The starting design was a 114-residue nanobody, modelled against a Kef-type potassium/proton antiporter accessory protein (CPA2 family) from Methylophilaceae. All the structures and binding effects here came from computer prediction, with no laboratory test behind them.

Target: MVKHRVLVVMAHPMLESSRVNRALLDAAQGCEGIQVHDLYTHYPEQMIDVAHEQALVDTHDILVFQHPMYWYSCPALLKSWFDSVLSYGWAYGGSANKLSEKAWVHTVSTGGSERVYQRRGYNCFSIAELLRPFEQTARLCGMRYLQPFLVQSADTLSDETLQEYAASYAAWLDGLAKGSWPPQVDSLQSEEAHYLAPADGAGAS

Starting nanobody: QVQLQESGGGLVQAGGSLRLSCAASGSILSKDVMGWYRQAPGKQREFVAISASRATYIAGSVKGRFTISRDNAKNTVYLQMNSLEPEDTAVYYCNVETSTKRYWGQGTQVTVSA

Here is the predicted structure of the unmutated complex.
Amino acid sequence: MVKHRVLVVMAHPMLESSRVNRALLDAAQGCEGIQVHDLYTHYPEQMIDVAHEQALVDTHDILVFQHPMYWYSCPALLKSWFDSVLSYGWAYGGSANKLSEKAWVHTVSTGGSERVYQRRGYNCFSIAELLRPFEQTARLCGMRYLQPFLVQSADTLSDETLQEYAASYAAWLDGLAKGSWPPQVDSLQSEEAHYLAPADGAGAS
Amino acid sequence: QVQLQESGGGLVQAGGSLRLSCAASGSILSKDVMGWYRQAPGKQREFVAISASRATYIAGSVKGRFTISRDNAKNTVYLQMNSLEPEDTAVYYCNVETSTKRYWGQGTQVTVSA
Repeated sequence: MVKHRVLVVMAHPMLESSRVNRALLDAAQGCEGIQVHDLYTHYPEQMIDVAHEQALVDTHDILVFQHPMYWYSCPALLKSWFDSVLSYGWAYGGSANKLSEKAWVHTVSTGGSERVYQRRGYNCFSIAELLRPFEQTARLCGMRYLQPFLVQSADTLSDETLQEYAASYAAWLDGLAKGSWPPQVDSLQSEEAHYLAPADGAGAS
Repeated sequence: QVQLQESGGGLVQAGGSLRLSCAASGSILSKDVMGWYRQAPGKQREFVAISASRATYIAGSVKGRFTISRDNAKNTVYLQMNSLEPEDTAVYYCNVETSTKRYWGQGTQVTVSA
């Protein structure tokens, strides 16, 4: 039985040219309890209707941000969405609690393999490290930040591997809707012991 | 394709009530978003309410006075407007949103006299 209302905010500026994101979105469309919201298609002139987006967010329990990794982050319209929709007094600040306890999770596709997203890889940082600004945004809004769904090496996947990812994505979304959630991520907990070392500006130094 | 037919607008005195209806035809799913916007003369279109994923949301300016409801068997969304004020005077538009597209009705005039 569906327990949670899931909103998939799809952000891809050229979705028709992305085999991976189209396949994932088609899988999402087939899932009960999953509402898909294709941001670039709804806003071709990139003029976000903030009140509408806030109402849509308010009527859901889980926000899934599906996007490619663009410049170690997200496509521009999704960043615009965060900037305008997550407003002071609504998403954070003052007595704001509209997003409290809702879940925030990413579905990210990358051209590079897992190998390039590590300390000794070309990109030097893991996907988790590169997504830290989103983790912090979710934390500020009082949201539960969940482990993302990743599809790497997107441009070179065989049709068979792509269909396996699509099936896994459908199962993963169904799990979200039914209360079988991926682990919550809190990178601050794991890093706090490291920053307890001297020279962090604790004032007593 | 989705086609929308609004009804229920008209002239009412302040303090009165009206009930707007919007019937959707064509390819629409029970999980698609249905809602209402309004536009007063010389102003931008303003969000009023949506029904999405078994939940509803009402804009703060009309909360407590307006309610939205939905009959999925008829693909129809309703806006019950109570305690109407002159500032509620506007053309009210029905909206249906699929994953990729928004559809708009032609609008129905609501006029609230003092």

Numbering runs sequentially along each chain, without an antibody scheme. The nanobody lay across a patch of helices and strands. In CDR1, Lys31 hydrogen-bonded to the target's backbone. CDR2 rested against the target's Arg5 and the stretch from Ala55 to His60, with framework residues Tyr37 and Phe47 alongside. CDR3 reached from the target's Gln29 past His42 to Glu53.

Each variant was made from the best design so far, which we'll call the template.

## Variant 1: K31R, I50P, A52Y

Relative to the template, K31R, I50P and A52Y made the nanobody a far poorer predicted binder. Lys31 had hydrogen-bonded to the backbone of the target's Gln29, Cys31 and Ile34, while Ile50 packed against its Ala55, Leu56 and Thr59. The variant had no reliable placement. Proline may have distorted CDR2, or tyrosine crowded it, but we can't separate the three substitutions.

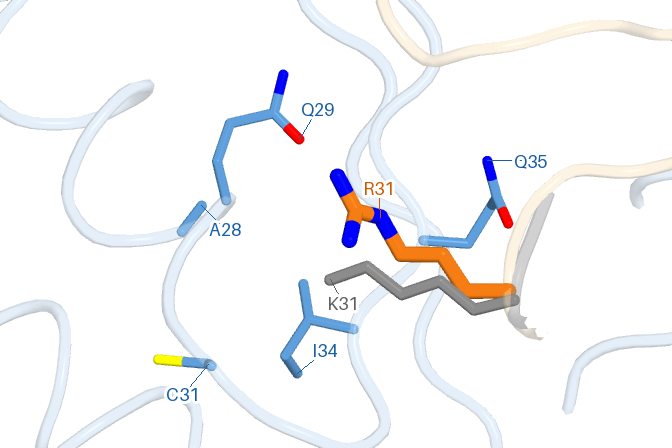
K31R laid onto the template's pose near target Gln29, Cys31 and Ile34, with the old side chain gray, the new one orange and target residues blue. These views use one predicted model apiece and draw its polar contacts as dashes; the description keeps to bonds found in a majority of the models.

## Variant 2: K101P

Applied to the template, K101P strongly disfavored binding in the prediction. Lys101 had only grazed the target's His42, yet no convincing complex formed. Proline restricts the backbone, so it may have bent CDR3 out of shape.

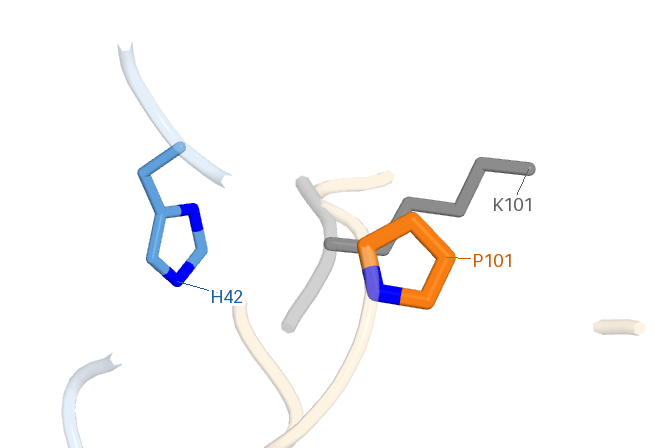
K101P laid onto the template's pose beside target His42.

## Variant 3: V33M, R102L

For V33M with R102L, the computed call was much worse, and the pose became uncertain. Val33 had made little contact, but Arg102 had formed salt bridges with the target's Asp49 and Glu53 and a hydrogen bond to its Tyr43. Leucine can do neither, a plausible cost, though methionine may also have contributed.

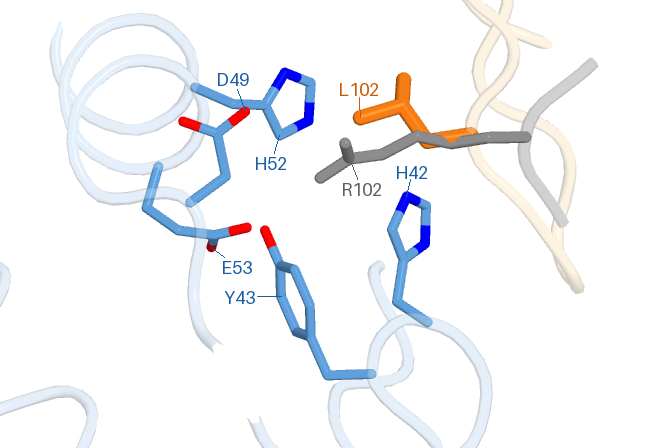
R102L with target Tyr43, Asp49, His52 and Glu53.

## Variant 4: S99H

The S99H variant probably bound far worse, according to the model. Ser99 had hydrogen-bonded to the target's Gln29 and packed on its Val36, while its backbone bonded to the target's Asp38 and His42. With histidine, no dependable pose remained. The ring was presumably too large for so close a fit.

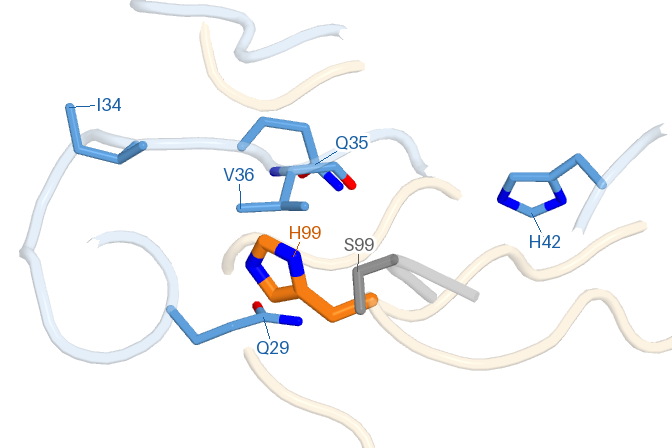
S99H laid onto the template's pose near target Gln29, Val36 and His42.

## Variant 5: A55Q, E97T, T100S

The variant carrying A55Q, E97T and T100S was predicted to bind much less strongly than the template. The binder's Ala55 had packed on the target's Arg5 and Thr59, Thr100 had leaned on Thr41, and Glu97 had hydrogen-bonded to His37, His42 and His52. The pose became unreliable, and no single substitution could be blamed.

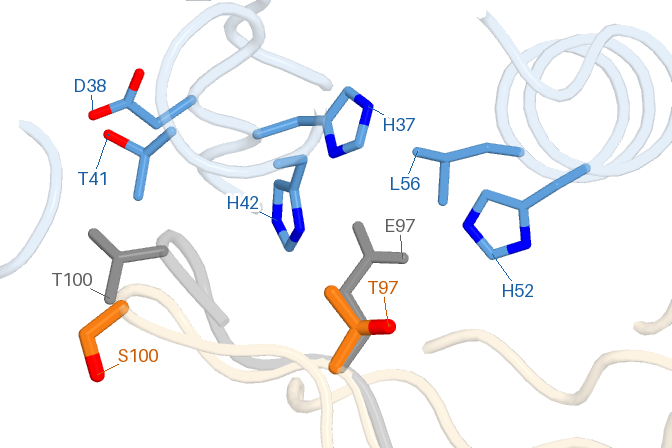
E97T and T100S laid onto the template's pose near target His37, Thr41, His42 and His52.

## Variant 6: R54G

With R54G, the nanobody was expected to bind about equally well. Arg54 had only brushed the target's Val2 and Arg5, and glycine made no lasting contact. The long side chain apparently added little, and we kept the template.

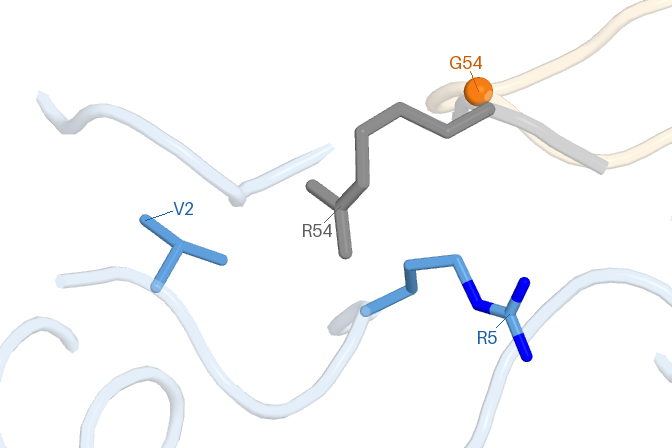
R54G beside target Val2 and Arg5.

## Variant 7: A52T, T56R

Against the template, A52T with T56R gave a far poorer predicted binder. Ala52 had lightly touched the target's Leu56, Thr59 and His60, and Thr56 had just reached Thr59. The model couldn't place the variant with confidence. Light contact need not mean spare room, and either larger side chain may have crowded CDR2.

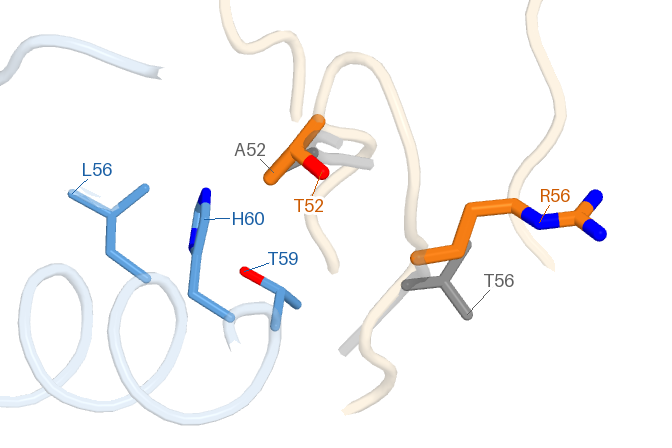
A52T and T56R with target Leu56, Thr59 and His60.

## Variant 8: A55G

On its own, A55G heavily disfavored modelled binding. It removed the methyl group from a residue that had packed against the target's Arg5 and Thr59, and the pose became doubtful. Lost packing, a floppier loop, or both could explain that.

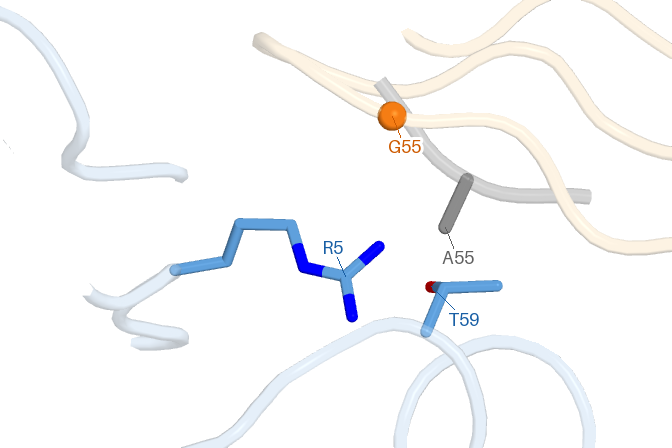
A55G with target Arg5 and Thr59.

## Variant 9: R54V

For R54V, the prediction was much worse, with no trustworthy pose. Arg54's faint contacts with the target's Val2 and Arg5 don't explain it, since glycine had been tolerated. Perhaps valine, which branches next to the backbone, didn't suit this bend of CDR2.

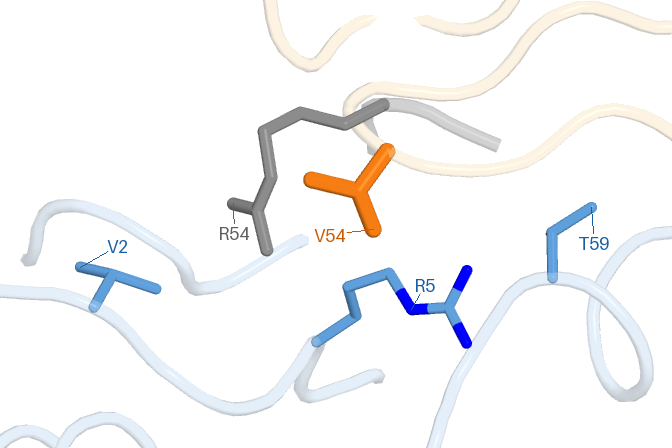
R54V laid onto the template's pose near target Val2, Arg5 and Thr59.

## Variant 10: Y57H, K101T

The variant with Y57H and K101T probably bound far better, by the model's estimate. His57 kept tyrosine's packing on the target's Ala55 and Asp58 and added a hydrogen bond to Asp58, a natural partner for its ring NH. Thr101, like lysine, just skimmed the target's His42. The binder's Arg102 moved off Tyr43 and His52 and onto His42. The new bond is a tempting explanation, but neither substitution was tested alone. This became the template.

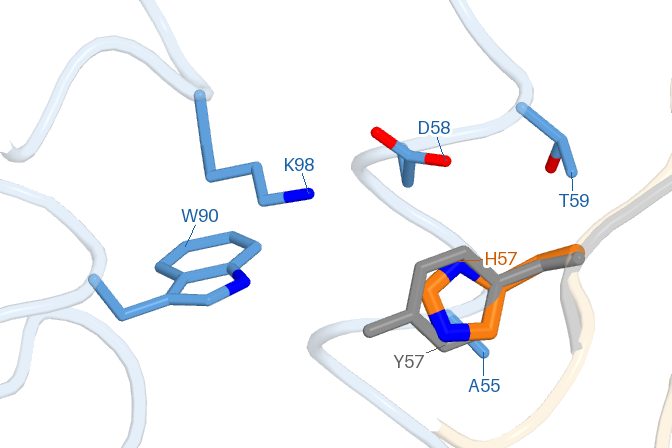
Y57H with target Ala55, Asp58 and Thr59.

## Variant 11: T101P

The T101P variant was computed to bind much less strongly than the new template. Proline lost the light touch on the target's His42. Some contacts appeared elsewhere, but the binder's Tyr37 lost its hydrogen bond to Asp49, and Ile50 came off Thr59. This second proline at 101 again suggested a backbone problem.

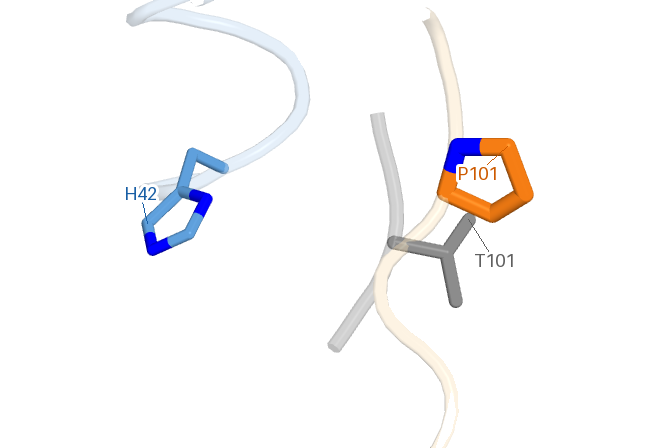
T101P beside target His42.

## Variant 12: S53T, A55V, R102D

With S53T, A55V and R102D, the nanobody was expected to bind far worse, and it found no secure pose. Ser53 had hydrogen-bonded to the target's His60 and, like the binder's Ala55, packed on Arg5. Both became bulkier. Aspartate also put a negative charge where Arg102 had paired with the target's Asp49. Crowding and repulsion were both plausible.

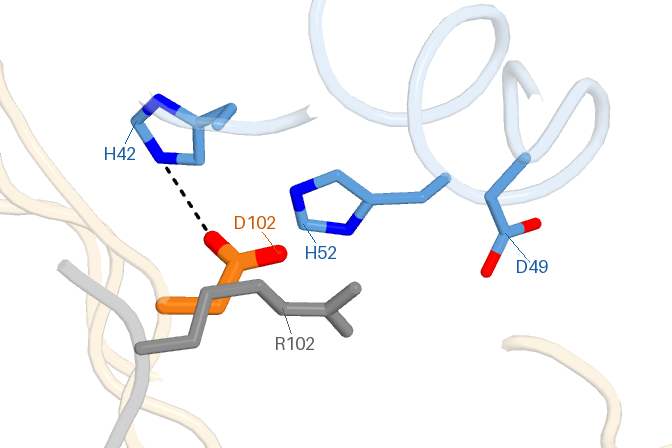
R102D with target His42, Asp49 and His52.

## Variant 13: S53G, S99Y, R102P

Relative to the template, S53G, S99Y and R102P produced a much poorer predicted binder, with no credible placement. Glycine lacked Ser53's hydroxyl for the target's His60, tyrosine put a ring in Ser99's close fit by Val36, and proline couldn't replace Arg102's salt bridge to Asp49. Any of these might have been enough.

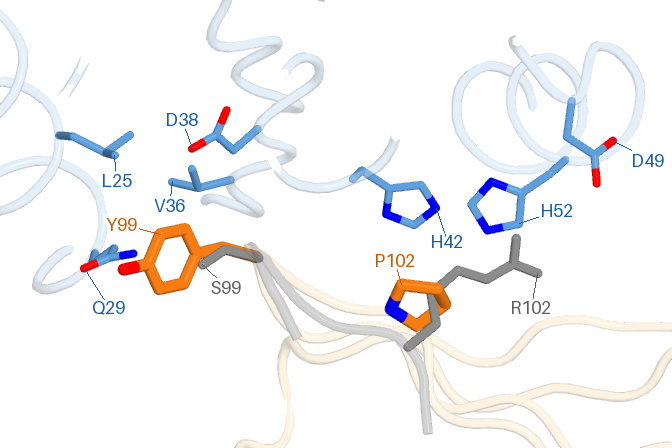
S99Y and R102P with target Gln29, Val36, His42 and Asp49.

## Variant 14: E97A

Applied to the template, E97A favored binding in the model. Glu97 had hydrogen-bonded to the target's His37, His42 and His52, whereas alanine only grazed the last two. The binder's Arg102 regained packing on His52, while Tyr37 lost its bond there and Ile50 left Thr59. The contacts don't explain the gain, though shedding water from a carboxylate may have cost more than its bonds repaid. This became the template.

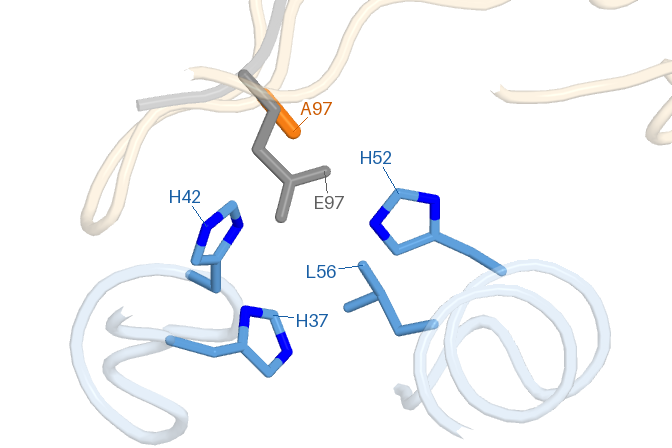
E97A with target His37, His42 and His52.

## Variant 15: D32Y, N95M, A97E

For D32Y, N95M and A97E together, the computed call was better. Position 32 made no steady contact before or after, and Met95 lightly met the target's His52, which asparagine hadn't. The restored Glu97 packed on His42 and His52 and hydrogen-bonded to His52. The binder's Tyr37 and Arg102 also bonded to His52, and Arg102 regained Tyr43 while giving up His42 and its salt bridge to Asp49.

So glutamate's value may have depended on its neighbors, or the other substitutions may have outweighed its cost. All three went into the template.

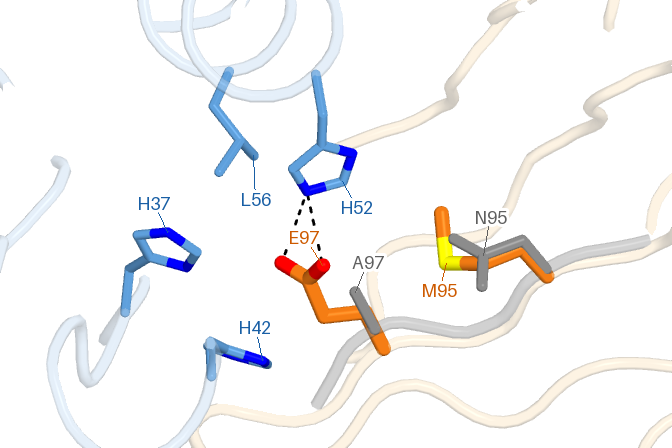
A97E and N95M with target His37, His42, His52 and Leu56.

## Variant 16: H57Q

The H57Q variant probably bound worse, the model suggested. Glutamine kept the packing on the target's Ala55 and Asp58, and the hydrogen bond to Asp58, so that bond wasn't the whole story. Elsewhere, Met95 settled onto the target's His52, but Tyr37 lost its bond to Asp49 and Phe47 left Ala51. Histidine's compact, rigid ring may have seated the binder better.

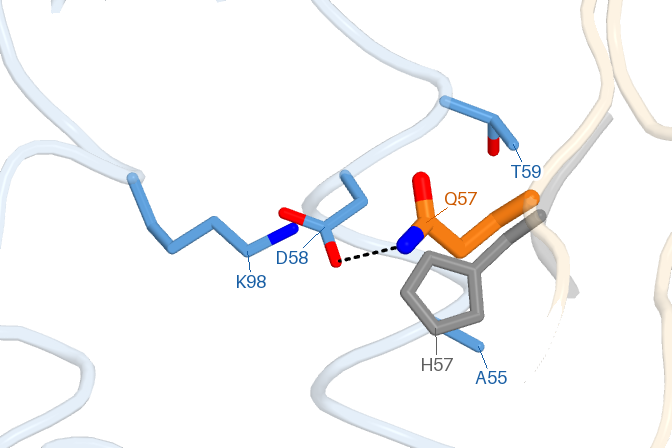
H57Q with target Ala55, Asp58 and Thr59.

## Variant 17: K31D, T100M

The variant with K31D and T100M was predicted to bind far less strongly than the template, and its pose was unreliable. Lys31 had bonded to the target's backbone at Gln29, Cys31 and Ile34. Backbone carbonyls welcome an ammonium group, and aspartate has no hydrogen to offer them. Methionine could also have upset Thr100's packing on the target's Thr41.

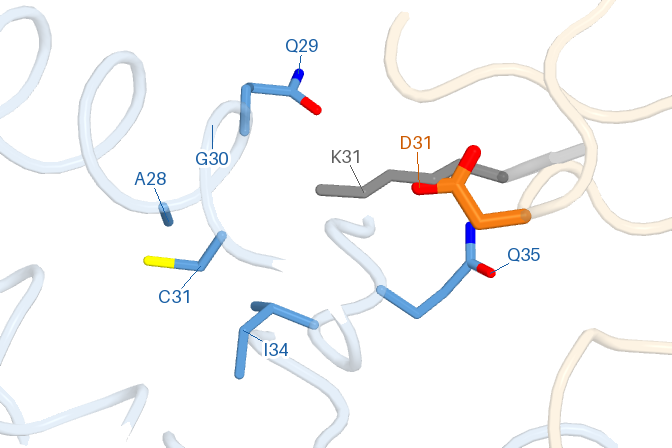
K31D laid onto the template's pose near target Gln29, Cys31 and Ile34.

## Variant 18: M95N, T101I

With M95N and T101I, the nanobody was expected to bind much worse. Asparagine lost the light contact with the target's His52, while isoleucine still grazed His42. Glu97 gained a bond to His42 but stopped packing on His52, and Arg102 lost its bond to His52 and its salt bridge to Glu53. Either substitution may have loosened that network.

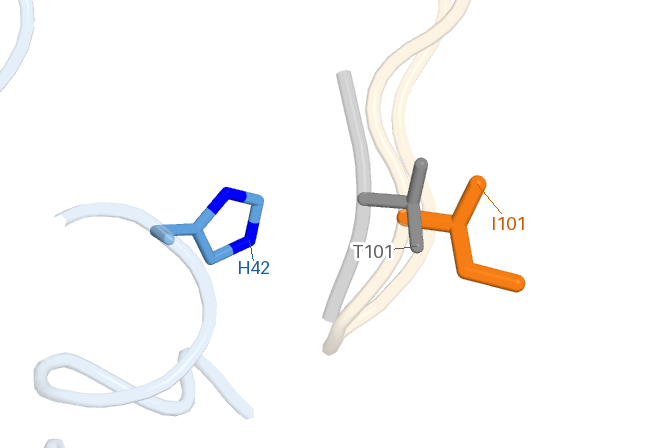
T101I beside target His42.

## What the predictions favor

The best design was variant 15, carrying D32Y, Y57H, N95M and K101T. It had a confidently modelled interface and was predicted to bind far better than the start.

Final nanobody: QVQLQESGGGLVQAGGSLRLSCAASGSILSKYVMGWYRQAPGKQREFVAISASRATHIAGSVKGRFTISRDNAKNTVYLQMNSLEPEDTAVYYCMVETSTTRYWGQGTQVTVSA

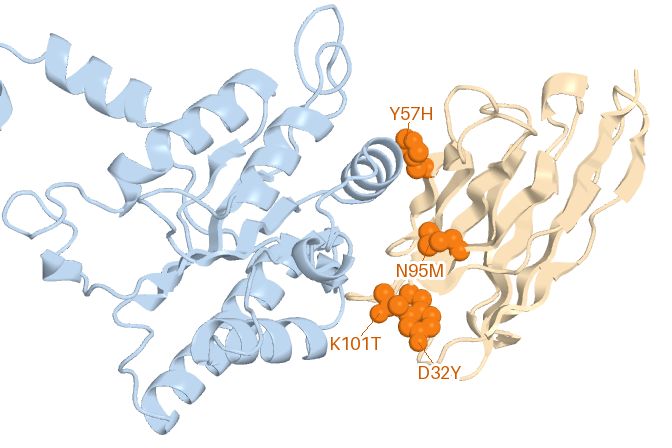
The final complex, with the target pale blue, the binder pale orange and side chains that differ from the start as orange spheres.

For this target, the predictions favored a small Ser99 against Val36 and Asp38, the methyl of binder Ala55 against Arg5 and Thr59, and His57 over glutamine beside Asp58. The best design also kept Lys31 facing the target's backbone, Ser53 bonded to His60, hydrophobic Phe47 and Ile50 on the helix, and Arg102 near the acidic Asp49 and Glu53, although none was tested alone. The target's His52 gathered Tyr37, Glu97 and Arg102, with Met95 nearby, but alanine could also serve at 97.

The predictions argued against rings at binder position 99, proline at 101, glycine at 55 and valine at 54. Less certainly, they argued against losing the positive charge at 31 or 102, or adding bulk at 52, 53 and 55.